Side-chain changes in a minibinder against a Mycobacterium colombiense protein

The target is the IrrE N-terminal-like domain-containing protein of Mycobacterium colombiense.

Target sequence, possibly a single domain: MEGEPRGYSIGREVAIDPQERYPEFVAMHEMAHILLGHTMKFPETVEEMWAALPALAQKVANEDLHEVEAHSVAIFAAGMAGVEFDMNQELDYLSYVLMHCEATDEHGERIAKVAGEILEAGL

Starting minibinder: FYRRRRRRRRIRESRARLREILRALEAGETPPKSEAEIAQLAQEYIANALSDPEAREEMDELVEELIEALEARGDRELADLIREIRRTFARIPV

A model of the two together, with the target as the first chain:
């Protein structure tokens, strides 16, 4: 069966599988989610869940698009910074997710901006 | 990360946890999770099962059983929330 997630992000926090082969790349992907505004804090009460439903629904509806954006950012930033990762594997994943959503020109601009922010932080 | 590849595993895990909660409710026992945790598990299960045709029908059945068990115990606020989660997420294009 499929293994555990390589990493995840909730709110402004990330976690990475300690056995991950390319942890810097995974960290870039999860940081990209945060910088792109894809994450939200975990509702802790029934009242908070009621209030969060519209945002949760949008997050679910945009899940594939959010993956495309964050993965594209990670590929750009890691490639430009010389961070090691399996390019063919990650391009295959990106292509797979793209089968399920439509990207527009506006996504490219956001991707480039956030990739630049990640690179500047690493400098 | 790799969320699409791991969806079926997440469906199985959340379904199993919700069935444990349902069994406890039907037995008149206190579930091992808070109301907020139950709502979160239901939200995760529904969200992941929406786009999996093999899981969709079973999800609809389990969620309805959970709502009914909660109503039978007088947990109307939680039952109403789970019903609204299902209604809201059912409108999402898949």
């Amino acid at each position: 069966m499929e293994g555990e997630p390589r990493g995840y992000s909730i709110g402004r926090e990330v976690a990475i599988d300690p056995q991950e082969r390319y942890p810097e790349f995974v960290a870039m992907h999860e940081m990209a989610h945060i910088l792109l505004g894809h994450t939200m804090k975990f509702p802790e009460t029934v009242e908070e869940m009621w209030a969060a439903l519209p945002a949760l629904a949008q997050k679910v509806a945009n899940e594939d698009l959010h993956e495309v954006e964050a993965h594209s950012v990670a590929i750009f930033a890691a490639g430009m910074a010389g961070v090691e990762f399996d390019m063919n594997q990650e391009l295959d994943y990106l292509s797979y997710v793209l089968m399920h959503c439509e990207a527009t020109d506006e996504h490219g601009e956001r991707i480039a901006k956030v990739a630049g922010e990640i690179l500047e932080a690493g400098l | 990360f790799y969320r699409r590849r791991r969806r079926r595993r997440r469906i199985r895990e959340s379904r199993a946890r919700l069935r444990e909660i349902l069994r406890a409710l039907e037995a008149g026992e206190t579930p091992p999770k808070s109301e907020a945790e139950i709502a979160q598990l239901a939200q995760e299960y529904i969200a992941n099962a929406l786009s999996d045709p093999e899981a969709r029908e079973e999800m609809d059945e389990l969620v309805e059983e959970l709502i009914e068990a909660l109503e039978a115990r007088g947990d109307r606020e939680l039952a109403d929330l789970i019903r609204e989660i299902r209604r809201t997420f059912a409108r999402i294009p898949v």

All structures and effects on binding described here are computed predictions, not laboratory measurements.

The first step changes binder Arg6 to Met, Arg9 to Lys, Glu77 to Met and Glu84 to Asp. This mutant should bind about as well as the starting sequence, which remains the working design. Both arginines give up hydrogen bonds to the target's N-terminal backbone, although Met6 lies along that segment. Asp84 loses target Leu53 but hydrogen-bonds to target Trp50, so gains and losses may cancel.

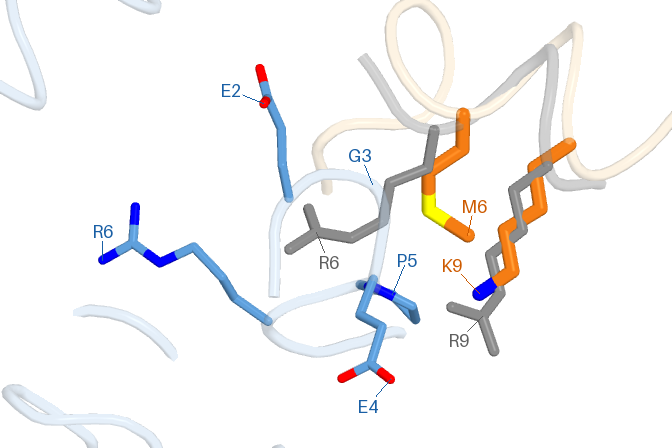
Arg6 to Met and Arg9 to Lys beside target Glu2 through Arg6, with old side chains gray, new ones orange and target residues blue. Here and below, any dashes link polar atoms that lie close in one sampled model; the text counts only contacts that most of the models share.

The second step makes Tyr2 to His, Arg4 to Leu and Gln43 to Phe. Predicted affinity is essentially unaltered, and the mutations are set aside. On binder helix 2, Gln43 only grazes target Val60, whereas phenylalanine covers the target's hydrophobic Phe42, Met49, Leu53, Leu56 and Val60. Binder positions 2 and 4 lose their steady contacts, including a salt bridge to target Asp64, perhaps offsetting that burial.

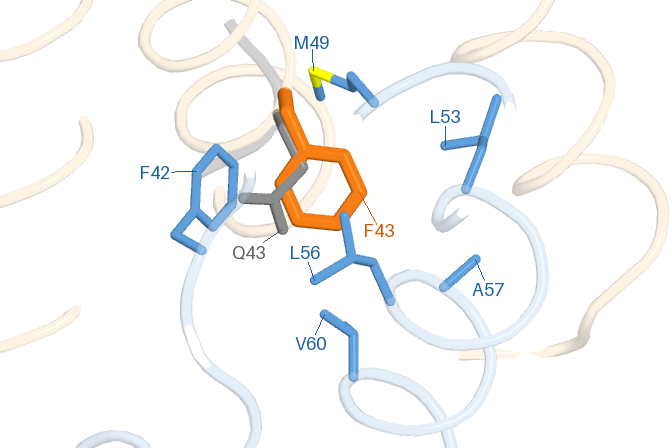
Gln43 to Phe with target Phe42, Met49, Leu53, Leu56 and Val60.

Next, Tyr2 to His, Arg3 to Leu, Gln40 to Met and Phe89 to Leu are a probable wash in the prediction, and the working design stands. Replacing Arg3 removes both a salt bridge to target Glu67 and a like-charge approach to target Lys59. Met40 adds contact with target Pro43, while the smaller Leu89 keeps target Val60 but loses Leu56 and Ala57.

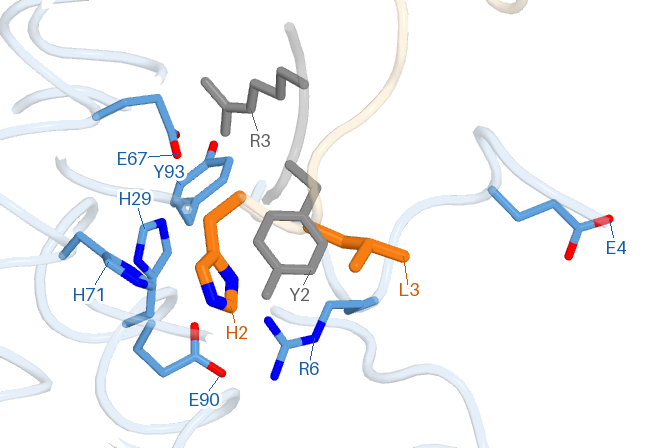
Tyr2 to His and Arg3 to Leu near target Arg6, Glu67, Glu90 and Tyr93.

In the fourth step, Gln43 to Phe, Ser51 to Lys, Thr88 to Ser and Phe89 to Leu make for a better predicted binder, which becomes the working design. Phe43 again covers the hydrophobic patch, this time with the binder's N-terminal residues unchanged. Lys51 forms a salt bridge with target Glu63 where serine had no stable partner. On helix 4, Ser88 meets target Leu53, and Leu89 meets target Ala57 and Val60. Burial and charge pairing plausibly both help, though neither is isolated.

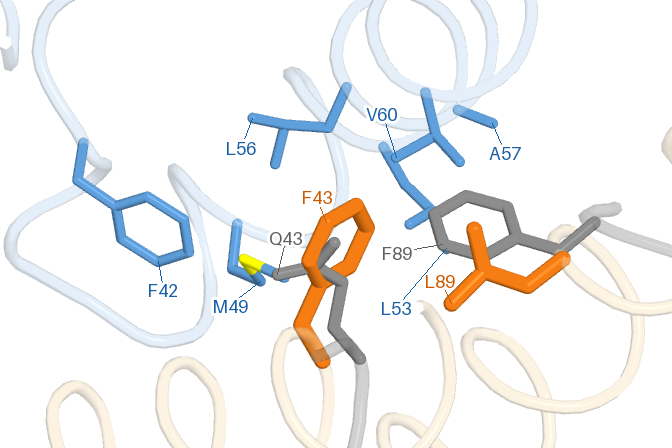
Gln43 to Phe and Phe89 to Leu with target Met49, Leu53, Leu56, Ala57 and Val60.

Following Ala47 to Lys, Glu77 to Arg, Leu81 to Met and Glu84 to Phe, predicted binding is greatly reduced, and the set is dropped. The three helix 4 positions keep their target partners among Val46, Met49, Trp50 and Leu53, and Lys47 even adds a salt bridge to target Glu63. Binder Tyr2 loses hydrogen bonds elsewhere, but the local contacts do not explain so large a decline.

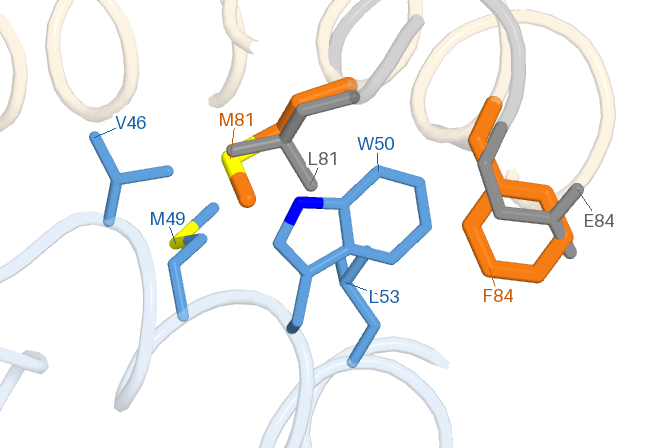
Leu81 to Met and Glu84 to Phe against target Val46, Met49, Trp50 and Leu53.

The sixth step concerns Arg6 to His, Phe43 to Leu, Asp80 to Thr and Leu81 to Met: modelled binding worsens, and none is kept. Leu43 retains target Met49 and Leu56 but misses Leu53 and Val60, suggesting that the patch needs the breadth of a ring. His6 also lacks arginine's hydrogen bond to the backbone of target Glu4, and Met81 loses target Val46.

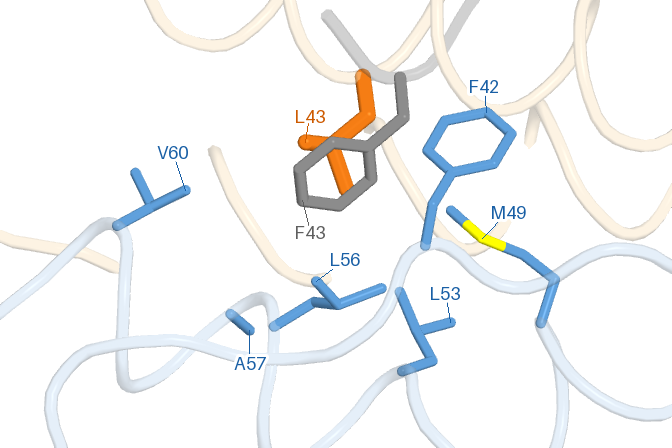
Phe43 to Leu with target Met49, Leu53, Leu56 and Val60.

The mutant carrying Arg3 to Leu, Arg4 to Glu, Gln40 to Met and Arg91 to Glu should bind much as the working design does, and is not adopted. Leu3 finds target Tyr93 and Val97, and Met40 adds target Pro43 and Met49. These nonpolar gains may balance the lost salt bridge from position 4 to target Asp64 and the contacts shed by binder Phe1. Position 91 stays off the interface.

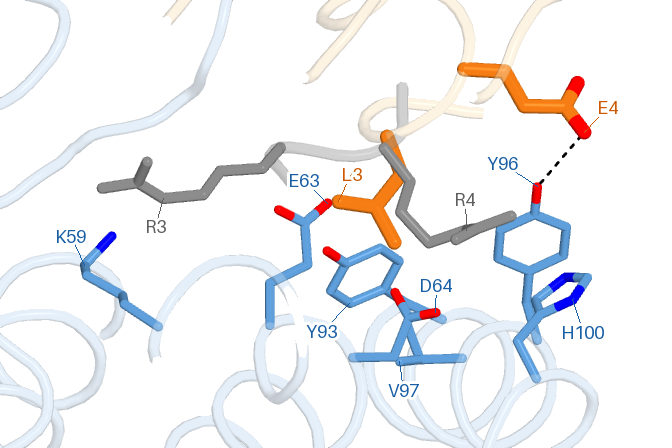
Arg3 to Leu and Arg4 to Glu near target Lys59, Asp64, Tyr93, Tyr96 and Val97.

The eighth step combines Tyr2 to His, Arg3 to Leu, Glu44 to Ile and Ser88 to Thr. Predicted affinity is improved, and all four are carried forward. Leu3 removes the positive charge near target Lys59 and rests against target Glu63, Asp64, Glu67 and Val97, while its backbone hydrogen-bonds to target Tyr93. Ile44 gives target Phe42 a nonpolar partner that glutamate did not. His2 forfeits tyrosine's hydrogen bonds, and Thr88 stays on target Leu53. The first two mutations appeared in a neutral step earlier, so Ile44 or the changed background may matter.

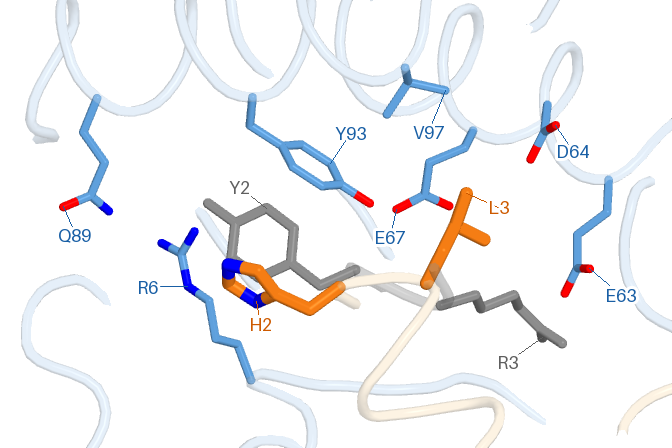
Tyr2 to His and Arg3 to Leu among target Arg6, Glu63, Asp64, Glu67, Tyr93 and Val97.

Arg4 to Pro, Arg10 to Glu and Gln40 to Met together are computed to be a probable improvement, and enter the working design. Arg4 has already lost its salt bridge and only brushes target Tyr96, whereas proline sits against target Met1 and Tyr96. Proline suits the first turn of a helix and may steady helix 1, where Arg5 now hydrogen-bonds to the backbone of target Glu2 and Glu4. Position 10 surrenders a salt bridge to target Glu63, and Met40 maintains contact with target Phe42.

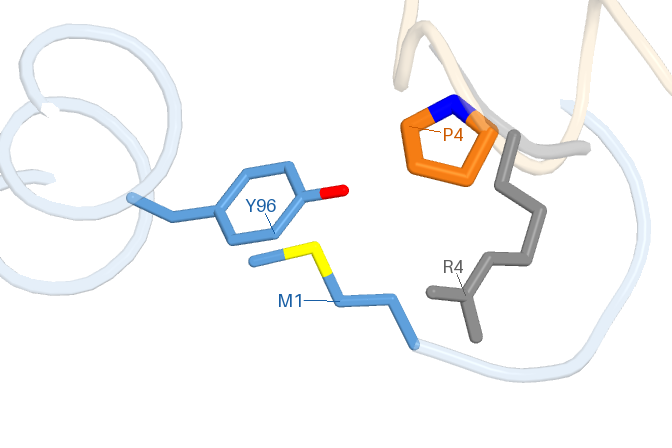
Arg4 to Pro with target Met1 and Tyr96.

In the tenth step, His2 to Trp, Met40 to Gln, Lys51 to Ser and Thr88 to Ile make for a far worse predicted binder, which is discarded. Trp2 leaves target Tyr93, Ser51 cannot form the salt bridge to target Glu63, and Ile88 loses target Leu53. The binder also shifts on the target, so individual losses could be either causes or consequences of that movement.

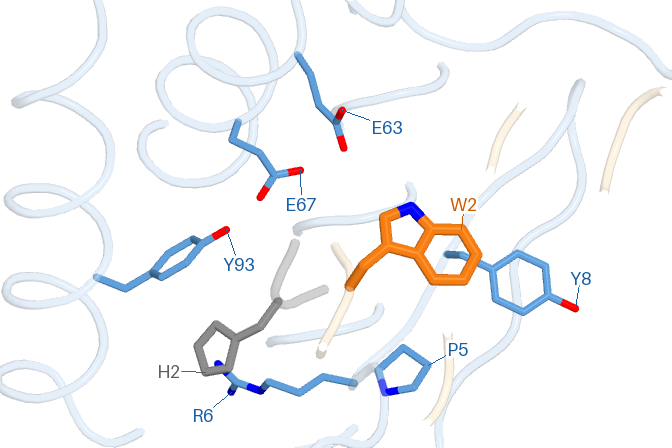
His2 to Trp near target Tyr8, Glu63 and Tyr93.

Following Arg9 to Glu, Glu10 to Asn, Glu35 to Asp and Ala39 to Ile, expected binding falls sharply, leaving the working design in place. Position 9 exchanges target Pro5 and Tyr8 for Gly3, bringing a negative charge toward the target's acidic N terminus. The bulkier Ile39 gains target Val46 and Met49, but the binder moves and its Phe1 loses backbone hydrogen bonds. Either repulsion or crowding could be responsible.

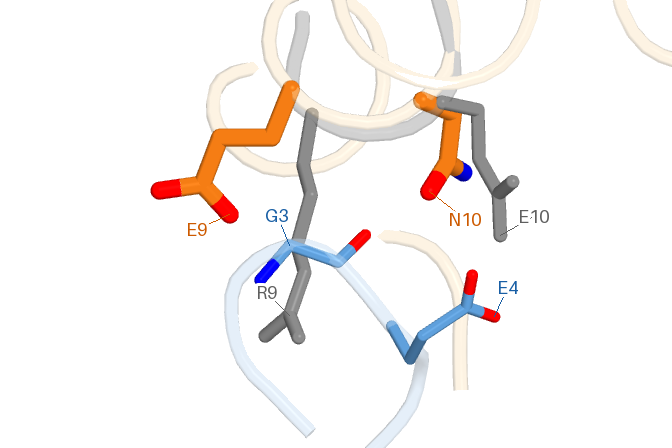
Arg9 to Glu and Glu10 to Asn near target Gly3 and Glu4, with the old binder laid onto the new pose.

The twelfth step concerns Leu3 to Gln, Glu35 to Ala and Ala47 to Ser: predicted binding worsens, and the set is rejected. Positions 35 and 47 keep much the same contacts, but polar Gln3 abandons leucine's place against target Glu63, Asp64 and Glu67. Binder Phe1 also loses its backbone pairing with target Arg6 and Gly7, suggesting that Leu3 helps seat the binder's N terminus.

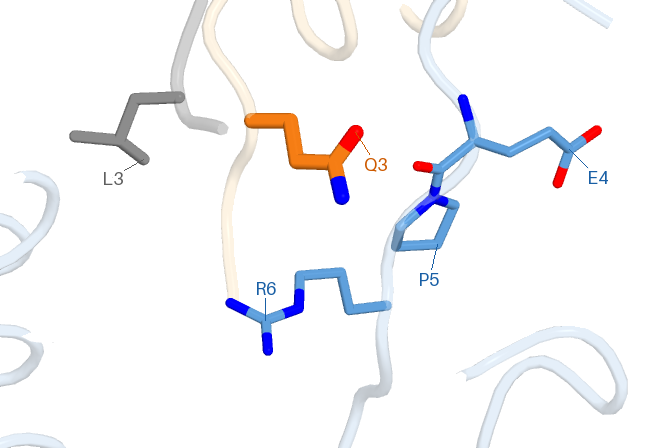
Leu3 to Gln near target Glu4, Pro5 and Arg6, with the old binder superposed on the new pose.

The mutant with Pro4 to Leu, Arg5 to Ala, Asp60 to Glu and Glu61 to Arg should bind less avidly than the working design, which is retained. Alanine cannot supply arginine's hydrogen bonds to the backbone of target Glu2 and Glu4, and Leu4 loses target Met1 and only skims Tyr96. Binder positions 60 and 61, on helix 3, make no lasting target contact, so the helix 1 mutations are the likelier cause.

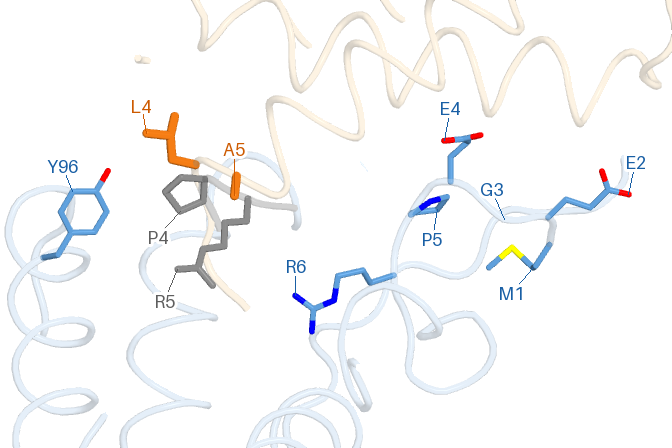
Pro4 to Leu and Arg5 to Ala beside target Met1 through Arg6 and Tyr96.

With Ile44 to Leu, Ala47 to Arg and Ile92 to Leu, predicted affinity is severely compromised, and nothing is carried forward. Leu44 loses target Phe42, and Leu92, in the binder's C-terminal loop, loses target Ala61, hinting that side-chain branching matters. Arg47 bridges to target Glu63, as Lys47 did in another steep decline. A long side chain may fit poorly beside target Val60, although neither mutation is tested alone.

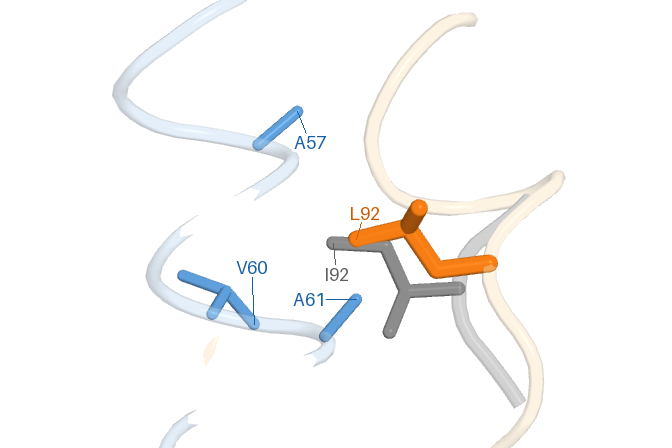
Ile92 to Leu with target Ala57, Val60 and Ala61.

Phe1 to Gln, Leu3 to Lys, Met40 to Phe and Asp80 to Tyr are modelled as a probable impairment and are not kept. Phe1 nestles among target Arg6, Val26, His29, His71 and Tyr93, whereas glutamine scarcely engages this site and loses the backbone hydrogen bonds. Salt bridges from Lys3 to target Glu63 and Asp64, and wider hydrophobic contact by binder Phe40, apparently cannot compensate.

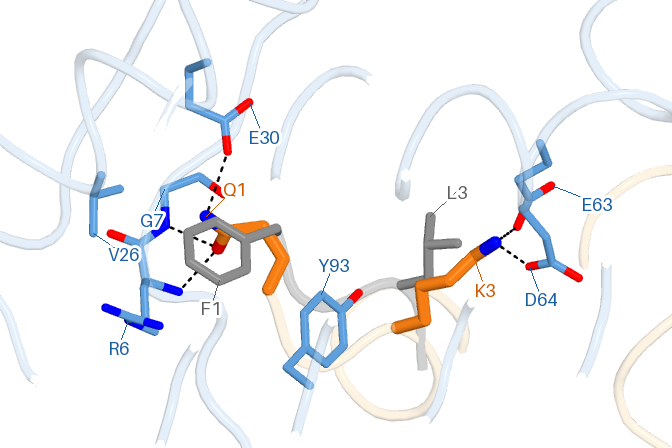
Phe1 to Gln and Leu3 to Lys with target Arg6, Val26, Glu63, Asp64 and Tyr93.

In the sixteenth step, Phe1 to His, Arg9 to Ile, Ala36 to Ile and Asp80 to Ser make for a far worse predicted binder, and the working design stands. The binder is displaced, and none of the four new residues holds a steady contact. Position 1 vacates its site, position 9 leaves target Pro5 and Tyr8, and position 36 leaves target Glu44 and Thr45. Histidine may be too polar to replace phenylalanine, or isoleucine too bulky to replace alanine.

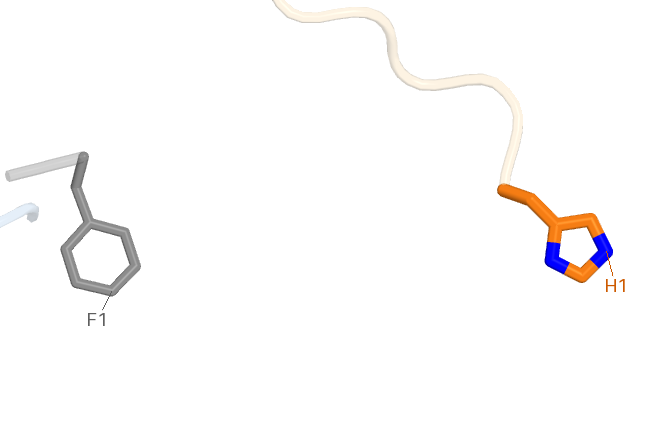
Phe1 to His, with the old binder laid onto the new pose and no target residue near enough to draw.

The best design is that of the ninth step, predicted to bind far better than the start through a confidently modelled interface. It differs from the start by His2, Leu3, Pro4, Glu10, Met40, Phe43, Ile44, Lys51 and Leu89.

Final sequence: FHLPRRRRREIRESRARLREILRALEAGETPPKSEAEIAMLAFIYIANALKDPEAREEMDELVEELIEALEARGDRELADLIREIRRTLARIPV

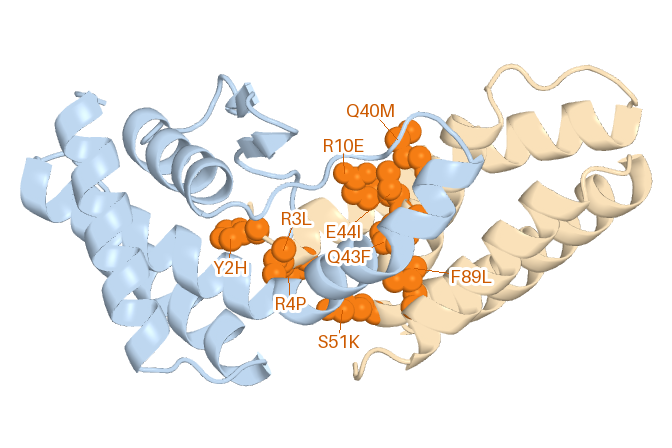
The final complex, with the target pale blue, the binder pale orange and side chains that differ from the start as orange spheres.

Although mutations made in groups leave individual roles inferred, the predictions favor a binder that holds two regions at once. At its N terminus, they favor Phe1 against target Val26, His29 and His71 with its backbone paired to target Arg6 and Gly7, followed by nonpolar Leu3, rigid Pro4, and arginines at 5 and 9 along the target's acidic N-terminal segment. On helix 2, they favor a broad aromatic ring at 43, nonpolar Met40 and Ile44 against target Phe42, and Lys51 paired with target Glu63. Binder Leu81, Ile85, Leu89 and Ile92 extend the hydrophobic cover along the target helix from Val46 to Ala61. The predictions disfavor polar replacements at binder positions 1 and 3, enlarging the alanines at 36, 39 and 47, and gaining a salt bridge at the expense of established packing or backbone hydrogen bonds.